# Side-chain changes in an antibody Fv against a translation initiation inhibitor

The target is a translation initiation inhibitor from Pseudomonadota.

Target sequence (residues named without a prefix): MADTIPVDLPQLAQPFSWATRAAGLMFTGHGPVDASGAIAGDTMTEQARITLDNLAKAVAAAGATMDDVAQVLVYLSDVKAMPDFDAEYRRHFRAPYPNRTCVGVQGFAHPAMRVELVAYVALPAERA

Starting Fv (heavy chain H: and light chain L:, each numbered sequentially): VH: QVQLVQSGAEVKKPGASVKVSCKAFGYKYTSYLIHWVRQAPGQGLEWVGWILLSDDRTNYAQKFQGRVTMTRDTSISTAYMELSRLRSDDTAVYYCAREDRILQALAIWGQGTMVTVSS VL: DIQMTQSPSSVSASVGDRVTIACRASESVSDALNWYQQRPGKAPQLLIYAADFLQSGVPSRFSGSGSGTDFTLTINSLQPEDFATYYCQQHLNWILTFGGGTKLEIK

The predicted pose of the binder on its target:
Amino acid sequence: MADTIPVDLPQLAQPFSWATRAAGLMFTGHGPVDASGAIAGDTMTEQARITLDNLAKAVAAAGATMDDVAQVLVYLSDVKAMPDFDAEYRRHFRAPYPNRTCVGVQGFAHPAMRVELVAYVALPAERA
Amino acid sequence: QVQLVQSGAEVKKPGASVKVSCKAFGYKYTSYLIHWVRQAPGQGLEWVGWILLSDDRTNYAQKFQGRVTMTRDTSISTAYMELSRLRSDDTAVYYCAREDRILQALAIWGQGTMVTVSS
Amino acid sequence: DIQMTQSPSSVSASVGDRVTIACRASESVSDALNWYQQRPGKAPQLLIYAADFLQSGVPSRFSGSGSGTDFTLTINSLQPEDFATYYCQQHLNWILTFGGGTKLEIK
Repeated sequence: MADTIPVDLPQLAQPFSWATRAAGLMFTGHGPVDASGAIAGDTMTEQARITLDNLAKAVAAAGATMDDVAQVLVYLSDVKAMPDFDAEYRRHFRAPYPNRTCVGVQGFAHPAMRVELVAYVALPAERA
Repeated sequence: QVQLVQSGAEVKKPGASVKVSCKAFGYKYTSYLIHWVRQAPGQGLEWVGWILLSDDRTNYAQKFQGRVTMTRDTSISTAYMELSRLRSDDTAVYYCAREDRILQALAIWGQGTMVTVSS
Repeated sequence: DIQMTQSPSSVSASVGDRVTIACRASESVSDALNWYQQRPGKAPQLLIYAADFLQSGVPSRFSGSGSGTDFTLTINSLQPEDFATYYCQQHLNWILTFGGGTKLEIK
């Protein structure tokens, strides 16, 4: 059974949780949503920064750090913008890096989005 | 505070074109849709289409395909709707509107632009 | 194209009354349904989004319900400022369609 992890991100009307935990892992997905819930950022650089900052906030809410991220699945509107995404990515991760796949997609839930990602986080062992 | 301000009323003859502007204030990004919605006198609301302000992508209602062109000038945060080959049943108030934080819910509306088409 | 049918087209009611307005989609729109209020001479204002969520600043006497094809806007204990025209709007696949409107008039 998956449990919801509370995250200090805007509550949106769409049917999803920002983060859940199950089987020692955290499951979380993020896009370029600002504190108001609007899509923010005009460029891949800006959207990547906002998206990765949102991820970091969710990871911290689970009691983990970015070093605990095991895998990231990256979706871009244009793969040619990968260098701009990676420049921001290197500000949030350090070697050894998590496993990663990065692909181009036809579209996102909002036409203004240029990036979305899914991350899986290895949570600290806890025994009651 | 996010606000949309539209150009003034227009009177046109059948067969002409009209171009209505919608200037946005109060949001620093262009990562949003501007929708155009019209309302003929005494009638309901009719969606015309949207333009993504951060690039040129558009989506037009099928009824207006081939007659409407939506453009933008991001340097002045302005969207435009041009309707060609006007006819008398195009007489309406034309609104621009955008979402705020809720996707595809039009929370912010311009004041409307009356376009009158008469011979 | 998804068609939206509102009923009734008009309703007369008194201050304090409870009013229910219906909206039917020609095919399922899930919860992709919004409600707007429009006062004479004014632009529409968003009331409800995602079928039943109140927009910020909207009084709790307004409520929405429904999913799929059948939706309802309810106004409990009408106030003088509630006499206006109400529109439903679907937004499936980033294509918007409005209902024909329901005019709420003072009895």

All structures here are predicted, and every effect on binding is computed from them rather than measured.

## Mutant 1: H:T30→N and H:E99→D

In the starting Fv, H:T30 of CDR-H1 hydrogen-bonds to target D42 through both backbone and side chain. H:E99 of CDR-H3 lies against H110 and hydrogen-bonds to it. Changing them to asparagine and aspartate is predicted to strengthen binding greatly, and this mutant becomes the working design.

H:N30 keeps the bonds to D42, while H:D99 reaches H110 through its backbone. H:L33 now packs against H110 as H:L103 leaves it, and H:D100 meets A38 and pairs its backbone with that of I39. The shorter acid may let CDR-H3 settle differently, but neither change can be credited alone.

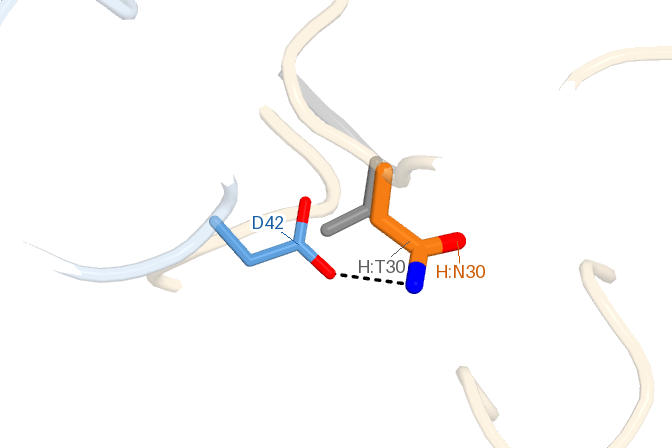
H:T30→N beside target D42, with the old side chain in gray, the new one in orange and the target in blue. These views use one predicted model apiece and draw its polar contacts as dashes; the description keeps to bonds found in a majority of the models.

## Mutant 2: H:I102→E

H:I102 of CDR-H3 sits among Q14, I39, A109 and M113. With glutamate in its place, predicted affinity decreases, so the isoleucine stays.

The glutamate instead touches L12 and hydrogen-bonds to the A13 backbone, and H:D100 loses its contacts with A38 and I39. A carboxylate is costly to strip of water, so it probably suits the largely nonpolar site of the isoleucine poorly.

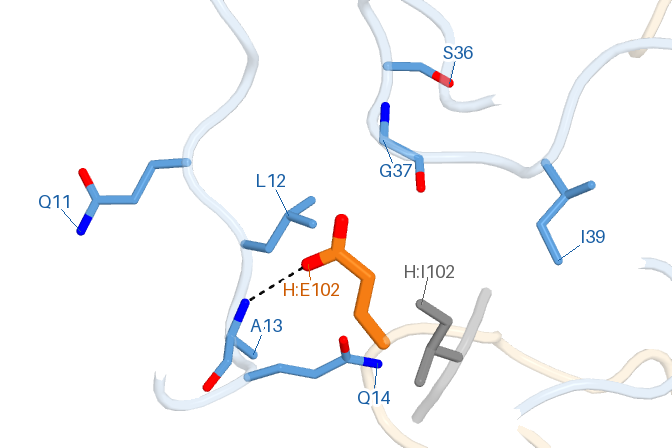
H:I102→E with target Q11, L12, A13, Q14 and I39.

## Mutant 3: H:S31→G and H:I102→L

H:S31 of CDR-H1 rests on I39, hydrogen-bonds to its backbone and uses its own backbone to bond with D42. It becomes glycine, while H:I102, packed against Q14, I39, A109 and M113, becomes leucine. The pair is expected to reduce affinity and is not kept.

Glycine makes only glancing contact, and leucine trades the isoleucine's packing for a backbone hydrogen bond to Q14. Both positions loosen their hold on I39, so the missing hydroxyl, the altered branching or both could be responsible.

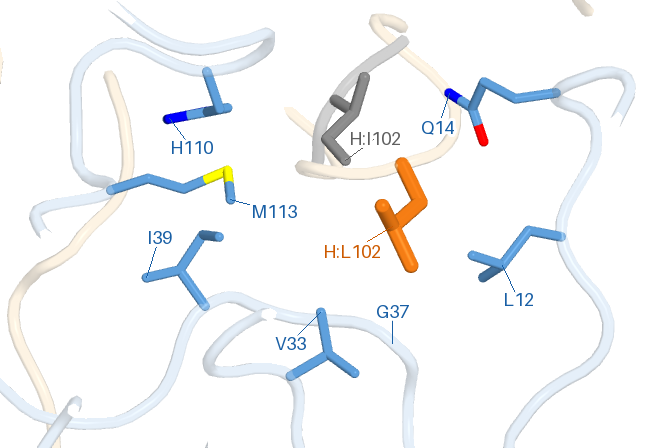
H:I102→L with target Q14, I39, H110 and M113.

## Mutant 4: H:R101→Y and L:W94→F

H:R101 of CDR-H3 hydrogen-bonds to the S36 backbone. L:W94 of CDR-L3 covers A109, H110 and P111 and bonds to the A109 backbone. Predicted binding is weaker with tyrosine and phenylalanine at these positions, and the working design stands.

The tyrosine packs against V33, I39, H110 and M113, with a backbone bond to Q14, while H:D100 leaves A38 and I39. Phenylalanine covers the same residues as tryptophan but lacks its ring NH donor. The new packing may not repay a rearranged CDR-H3 and the lost side-chain hydrogen bonds.

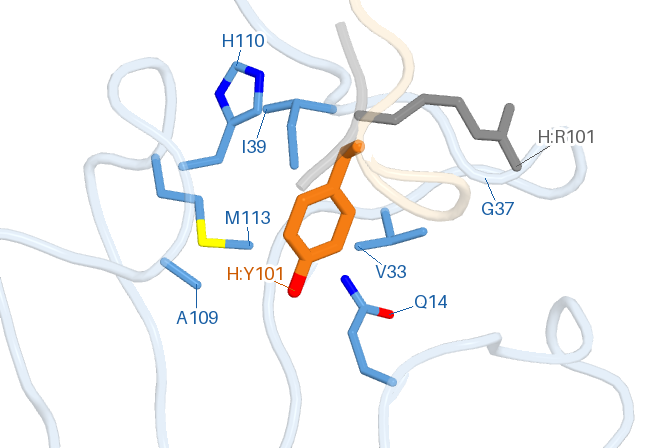
H:R101→Y with target Q14, V33, I39, H110 and M113.

## Mutant 5: H:L33→E and H:S54→Y

Glutamate replaces H:L33 of CDR-H1, which lies against H110 and P111. Tyrosine replaces H:S54 of CDR-H2, which only grazes D42 and R114. Together they are predicted to diminish binding sharply, and both are dropped.

The modelled complex is too uncertain for new contacts to be assigned. A charge against the proline ring or crowding by the tyrosine could be at fault, but both explanations are conjecture.

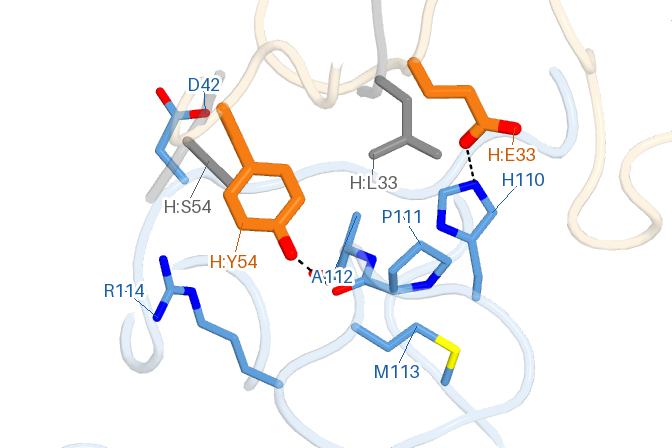
H:L33→E and H:S54→Y with target D42, H110, P111 and R114.

## Mutant 6: H:R101→P

Here H:R101, the partner of the S36 backbone, changes alone. Proline is predicted to weaken binding, so arginine remains.

The proline packs against A38, I39 and H110, and its backbone bonds to Q14. As with tyrosine, H:D99 and H:D100 lose their backbone bonds to the target. Such similar shifts from very different rings suggest that they draw the loop into a less favorable arrangement than the long, polar arginine does.

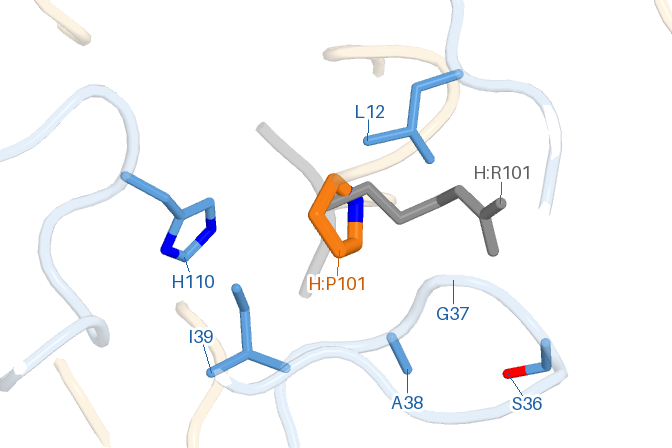
H:R101→P with target S36, A38, I39 and H110.

## Mutant 7: H:D100→Q

H:D100 of CDR-H3 touches A38 and makes a backbone-to-backbone hydrogen bond with I39. Glutamine leaves predicted affinity about the same, and the working design keeps aspartate.

The glutamine merely brushes G37 and A38. The H:D99 backbone bond to H110 disappears, while H:Y27 picks up contact with A38. The lost contacts thus seem dispensable or replaceable, which cautions against blaming them alone for the earlier setbacks.

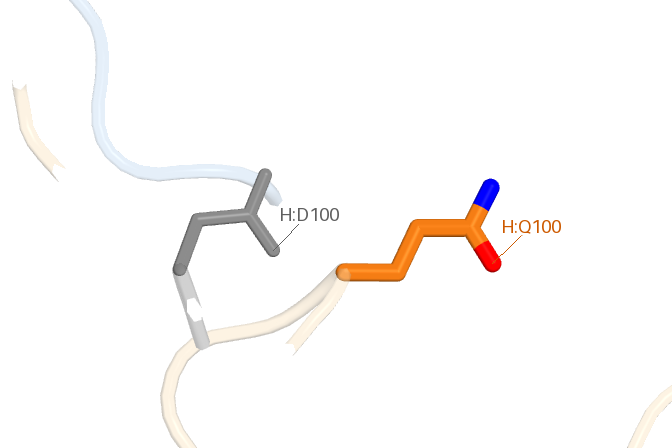
H:D100→Q, with the old binder laid onto the new pose and no target residue near enough to draw.

## Mutant 8: H:L33→S and H:R57→L

Both residues meet P111: H:L33 packs against it and H110, and H:R57 of CDR-H2 hydrogen-bonds to its backbone. With serine and leucine respectively, predicted affinity decreases steeply. Neither change is carried forward.

Both new side chains hardly reach the target. A salt bridge appears between H:D55 and R114, but H:Y27 loses its bond to D34 and H:N30 its side-chain bond to D42. Removing nonpolar cover and a donor around P111 at once probably unsettles the wider interface.

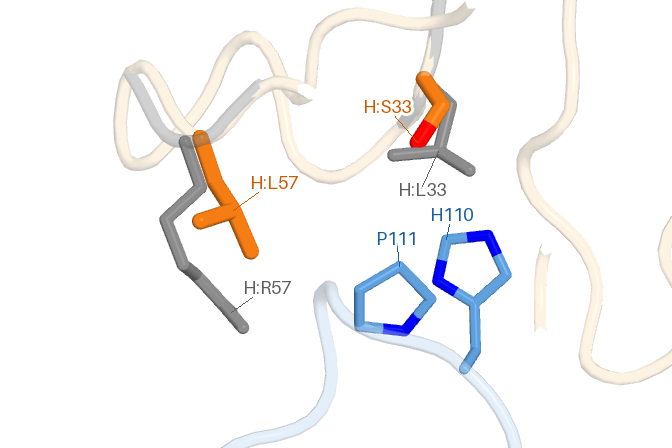
H:L33→S and H:R57→L with target H110 and P111.

## Mutant 9: H:L103→D

H:L103 of CDR-H3 lies against A13 and Q14. An aspartate here is expected to enhance affinity, and it joins the working design.

The aspartate retains contact with A13 but not Q14, and the neighboring H:I102 gains packing against L12. No new salt bridge appears. A shorter, polar side chain may simply let the loop fit more closely along this stretch of the target.

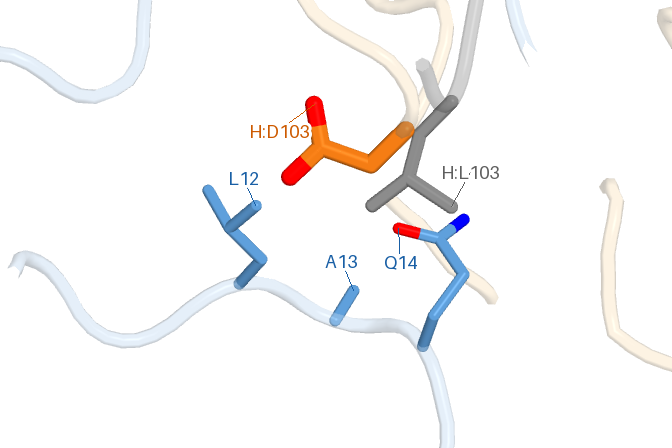
H:L103→D with target L12, A13 and Q14.

## Mutant 10: H:D99→E and H:Q104→F

H:D99, now hydrogen-bonded to H110 through both backbone and side chain, returns to glutamate. H:Q104, a CDR-H3 residue with no persistent target contact, becomes phenylalanine. Predicted binding is weaker, and the pair is set aside.

Glutamate touches and bonds to H110 but lacks the backbone bond. Phenylalanine reaches H110 and P111, while H:D103 loses A13. The result agrees with a preference for the shorter acid at H:99, although the added ring could also be disturbing the loop.

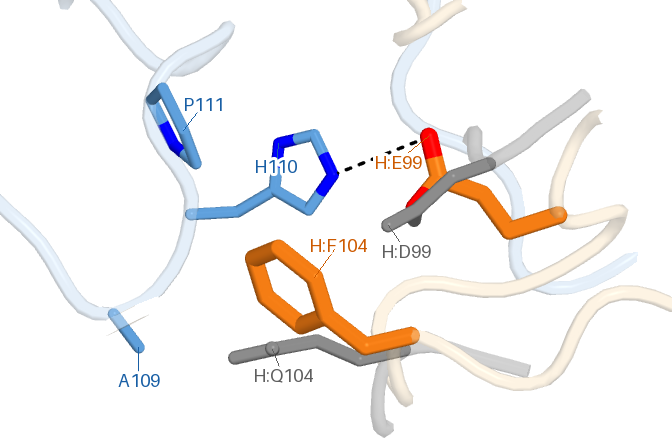
H:D99→E and H:Q104→F with target A109, H110 and P111.

## Mutant 11: H:Y29→H and H:D103→H

H:Y29 of CDR-H1 spans the loop residues A40, G41 and D42 and the helical E46, while H:D103 touches A13. Histidine at both positions is expected to reduce affinity substantially, so the working design is unchanged.

Each histidine only skims the surface. H:Q104 gains a bond to the A109 backbone, but H:S31, H:D100 and H:I102 lose packing against I39, A38 and L12 respectively. The smaller ring probably cannot cover the tyrosine's patch, though the change at H:103 may share the blame.

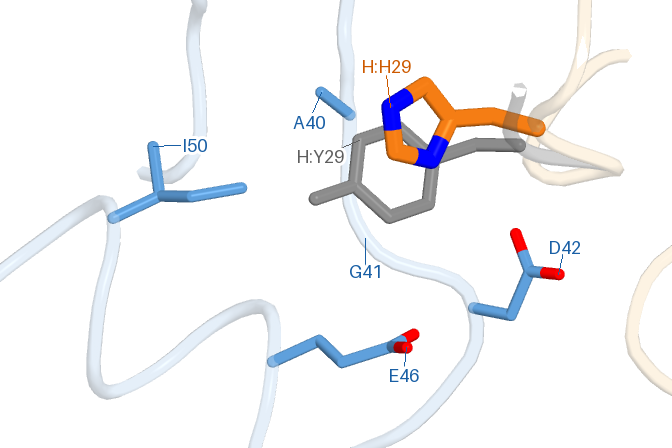
H:Y29→H with target A40, G41, D42, E46 and I50.

## Mutant 12: H:Y29→Q and L:A50→L

Glutamine replaces H:Y29 over A40, G41, D42 and E46, and leucine replaces L:A50 of CDR-L2, which scarcely reaches A13. This combination is predicted to diminish binding and is not adopted.

The glutamine touches A40 and bonds to the backbones of I39 and G41, and the leucine packs against A13 and Q14. However, H:Y27 and H:S31 lose their own bonds to I39. As with histidine, the broad coverage of tyrosine is missing, which may outweigh the added contacts.

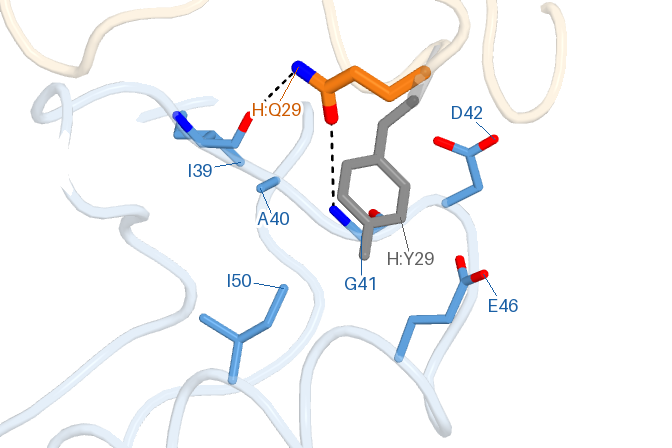
H:Y29→Q with target I39, A40, G41, D42 and E46.

## Mutant 13: H:N30→E and H:D100→I

H:N30 bonds to D42 through backbone and side chain, and H:D100 contacts A38 and the I39 backbone. With glutamate and isoleucine in their places, predicted binding is essentially unchanged, and the working design stays as it is.

Glutamate keeps only the backbone bond to D42, and isoleucine makes little contact. H:R101 loses its bond to S36, while H:Y27 gains A38 and H:D55 forms a salt bridge with R114. Both changed positions appear tolerant, although gains and losses may be cancelling.

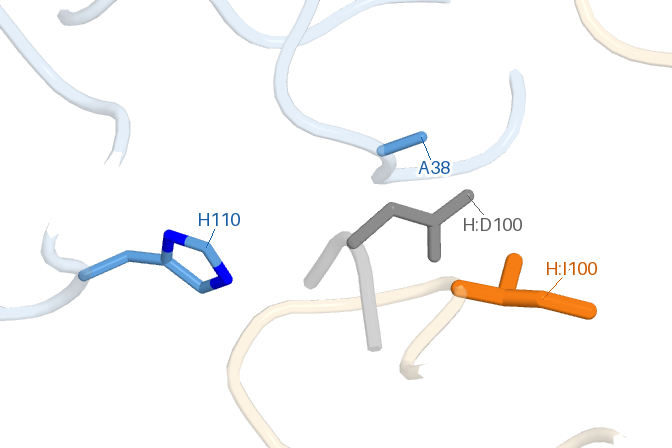
H:D100→I with target A38 and H110.

## Mutant 14: L:I95→K

L:I95 follows L:W94 in CDR-L3 but has no lasting contact with the target. Lysine makes no appreciable difference to predicted affinity and is not retained.

The lysine does not engage the target either, which probably explains why adding a charge matters so little.

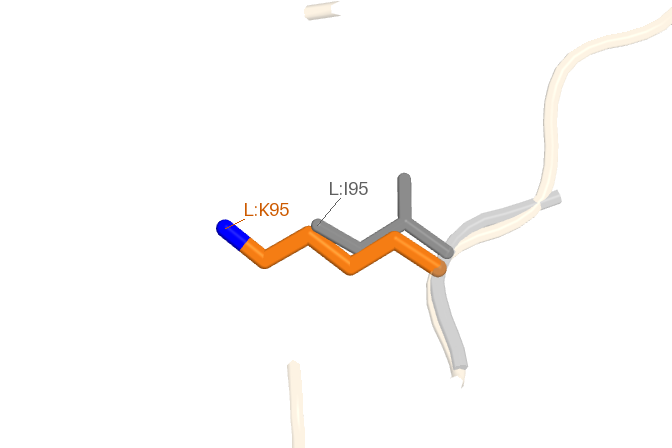
L:I95→K, with no target residue close enough to show.

## Mutant 15: H:L33→I and H:R101→I

H:L33 packs against H110 and P111, while H:R101 bonds to the S36 backbone and touches G37. Isoleucine at both sites is predicted to weaken binding markedly, so both are discarded.

H:I33 still meets H110 and P111, but H:I101 makes only faint contact. H:W50 comes away from P111, and L:W94 loses its packing against A109. Arginine's reach is probably missed, and branching closer to the backbone at H:33 may also disturb the tryptophans.

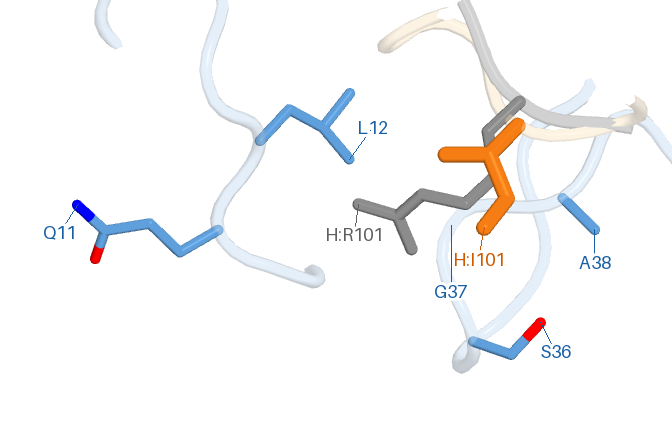
H:R101→I with target Q11, L12, S36, G37 and A38.

## Mutant 16: H:L52→F and L:F53→Y

H:L52 of CDR-H2 rests on A112, and L:F53 of CDR-L2 on A13. When they grow to phenylalanine and tyrosine, predicted affinity decreases greatly, and the working design keeps the smaller residues.

Each new ring retains its alanine partner. Elsewhere, H:S54 gains a bond to the D42 backbone, but H:N30 loses its side-chain bond to D42, H:S31 its packing against I39 and H:R101 its contact with G37. Extra bulk may shift the Fv, though these differences do not fully explain so large an effect.

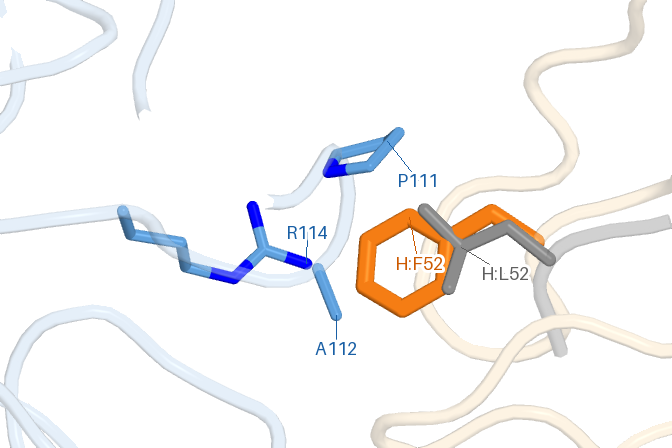
H:L52→F with target P111, A112 and R114.

## Mutant 17: H:A105→P and L:D52→S

Neither H:A105 of CDR-H3 nor L:D52 of CDR-L2 touches the target consistently. Changing them to proline and serine is predicted to boost binding, and both enter the working design.

The new residues also lack steady contact, so direct interactions do not explain the gain. Proline might restrain CDR-H3 in a useful shape, or removing the light-chain charge might help indirectly.

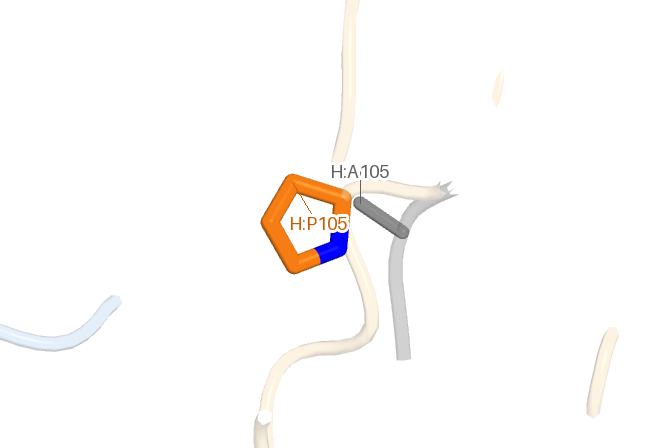
H:A105→P, with no target residue near enough to appear.

## The resulting design

Mutant 17 ranks best overall, carrying H:T30→N, H:E99→D, H:L103→D, H:A105→P and L:D52→S. Its predicted binding is much stronger than that of the starting Fv, and its interface is modelled with confidence.

Its sequence: VH: QVQLVQSGAEVKKPGASVKVSCKAFGYKYNSYLIHWVRQAPGQGLEWVGWILLSDDRTNYAQKFQGRVTMTRDTSISTAYMELSRLRSDDTAVYYCARDDRIDQPLAIWGQGTMVTVSS VL: DIQMTQSPSSVSASVGDRVTIACRASESVSDALNWYQQRPGKAPQLLIYAASFLQSGVPSRFSGSGSGTDFTLTINSLQPEDFATYYCQQHLNWILTFGGGTKLEIK

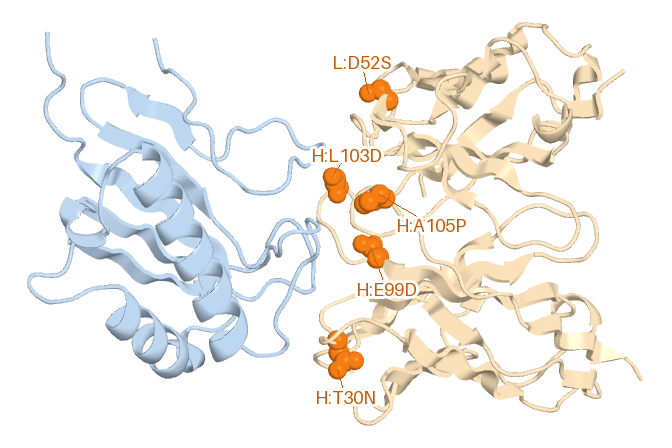
The whole final complex, with the target in pale blue, the Fv in pale orange and side chains that differ from the start as orange spheres.

## What this target wants from a binder

The predictions favor closely fitted nonpolar cover over the target loop from A109 to A112, supplied by H:L33, H:W50, H:L52 and L:W94. Polar partners complete this patch, with H:R57 bonding to the P111 backbone and a short acid, H:D99, to H110. Every mutant that alters H:L33 or H:L52 fares far worse, although each also carries a second change.

Along the stretch from D34 to E46, they favor a broad aromatic ring at H:29 and hydrogen-bonding residues at H:Y27, H:N30 and H:S31. In CDR-H3, the preferred pattern is a long, polar arginine at H:101, a nonpolar isoleucine at H:102 and a small aspartate at H:103, which meets A13 alongside L:Y49 and L:F53. H:P105 and L:S52 are favored as a pair, while H:100 and L:95 tolerate the alternatives tried.

The predictions argue against charge at H:33 or H:102, hydrophobic replacements for H:R101, smaller residues at H:29 and added bulk near P111 and A112. New contacts alone are a poor guide, since several mutants that gain them disturb their neighbors and have lower predicted affinity.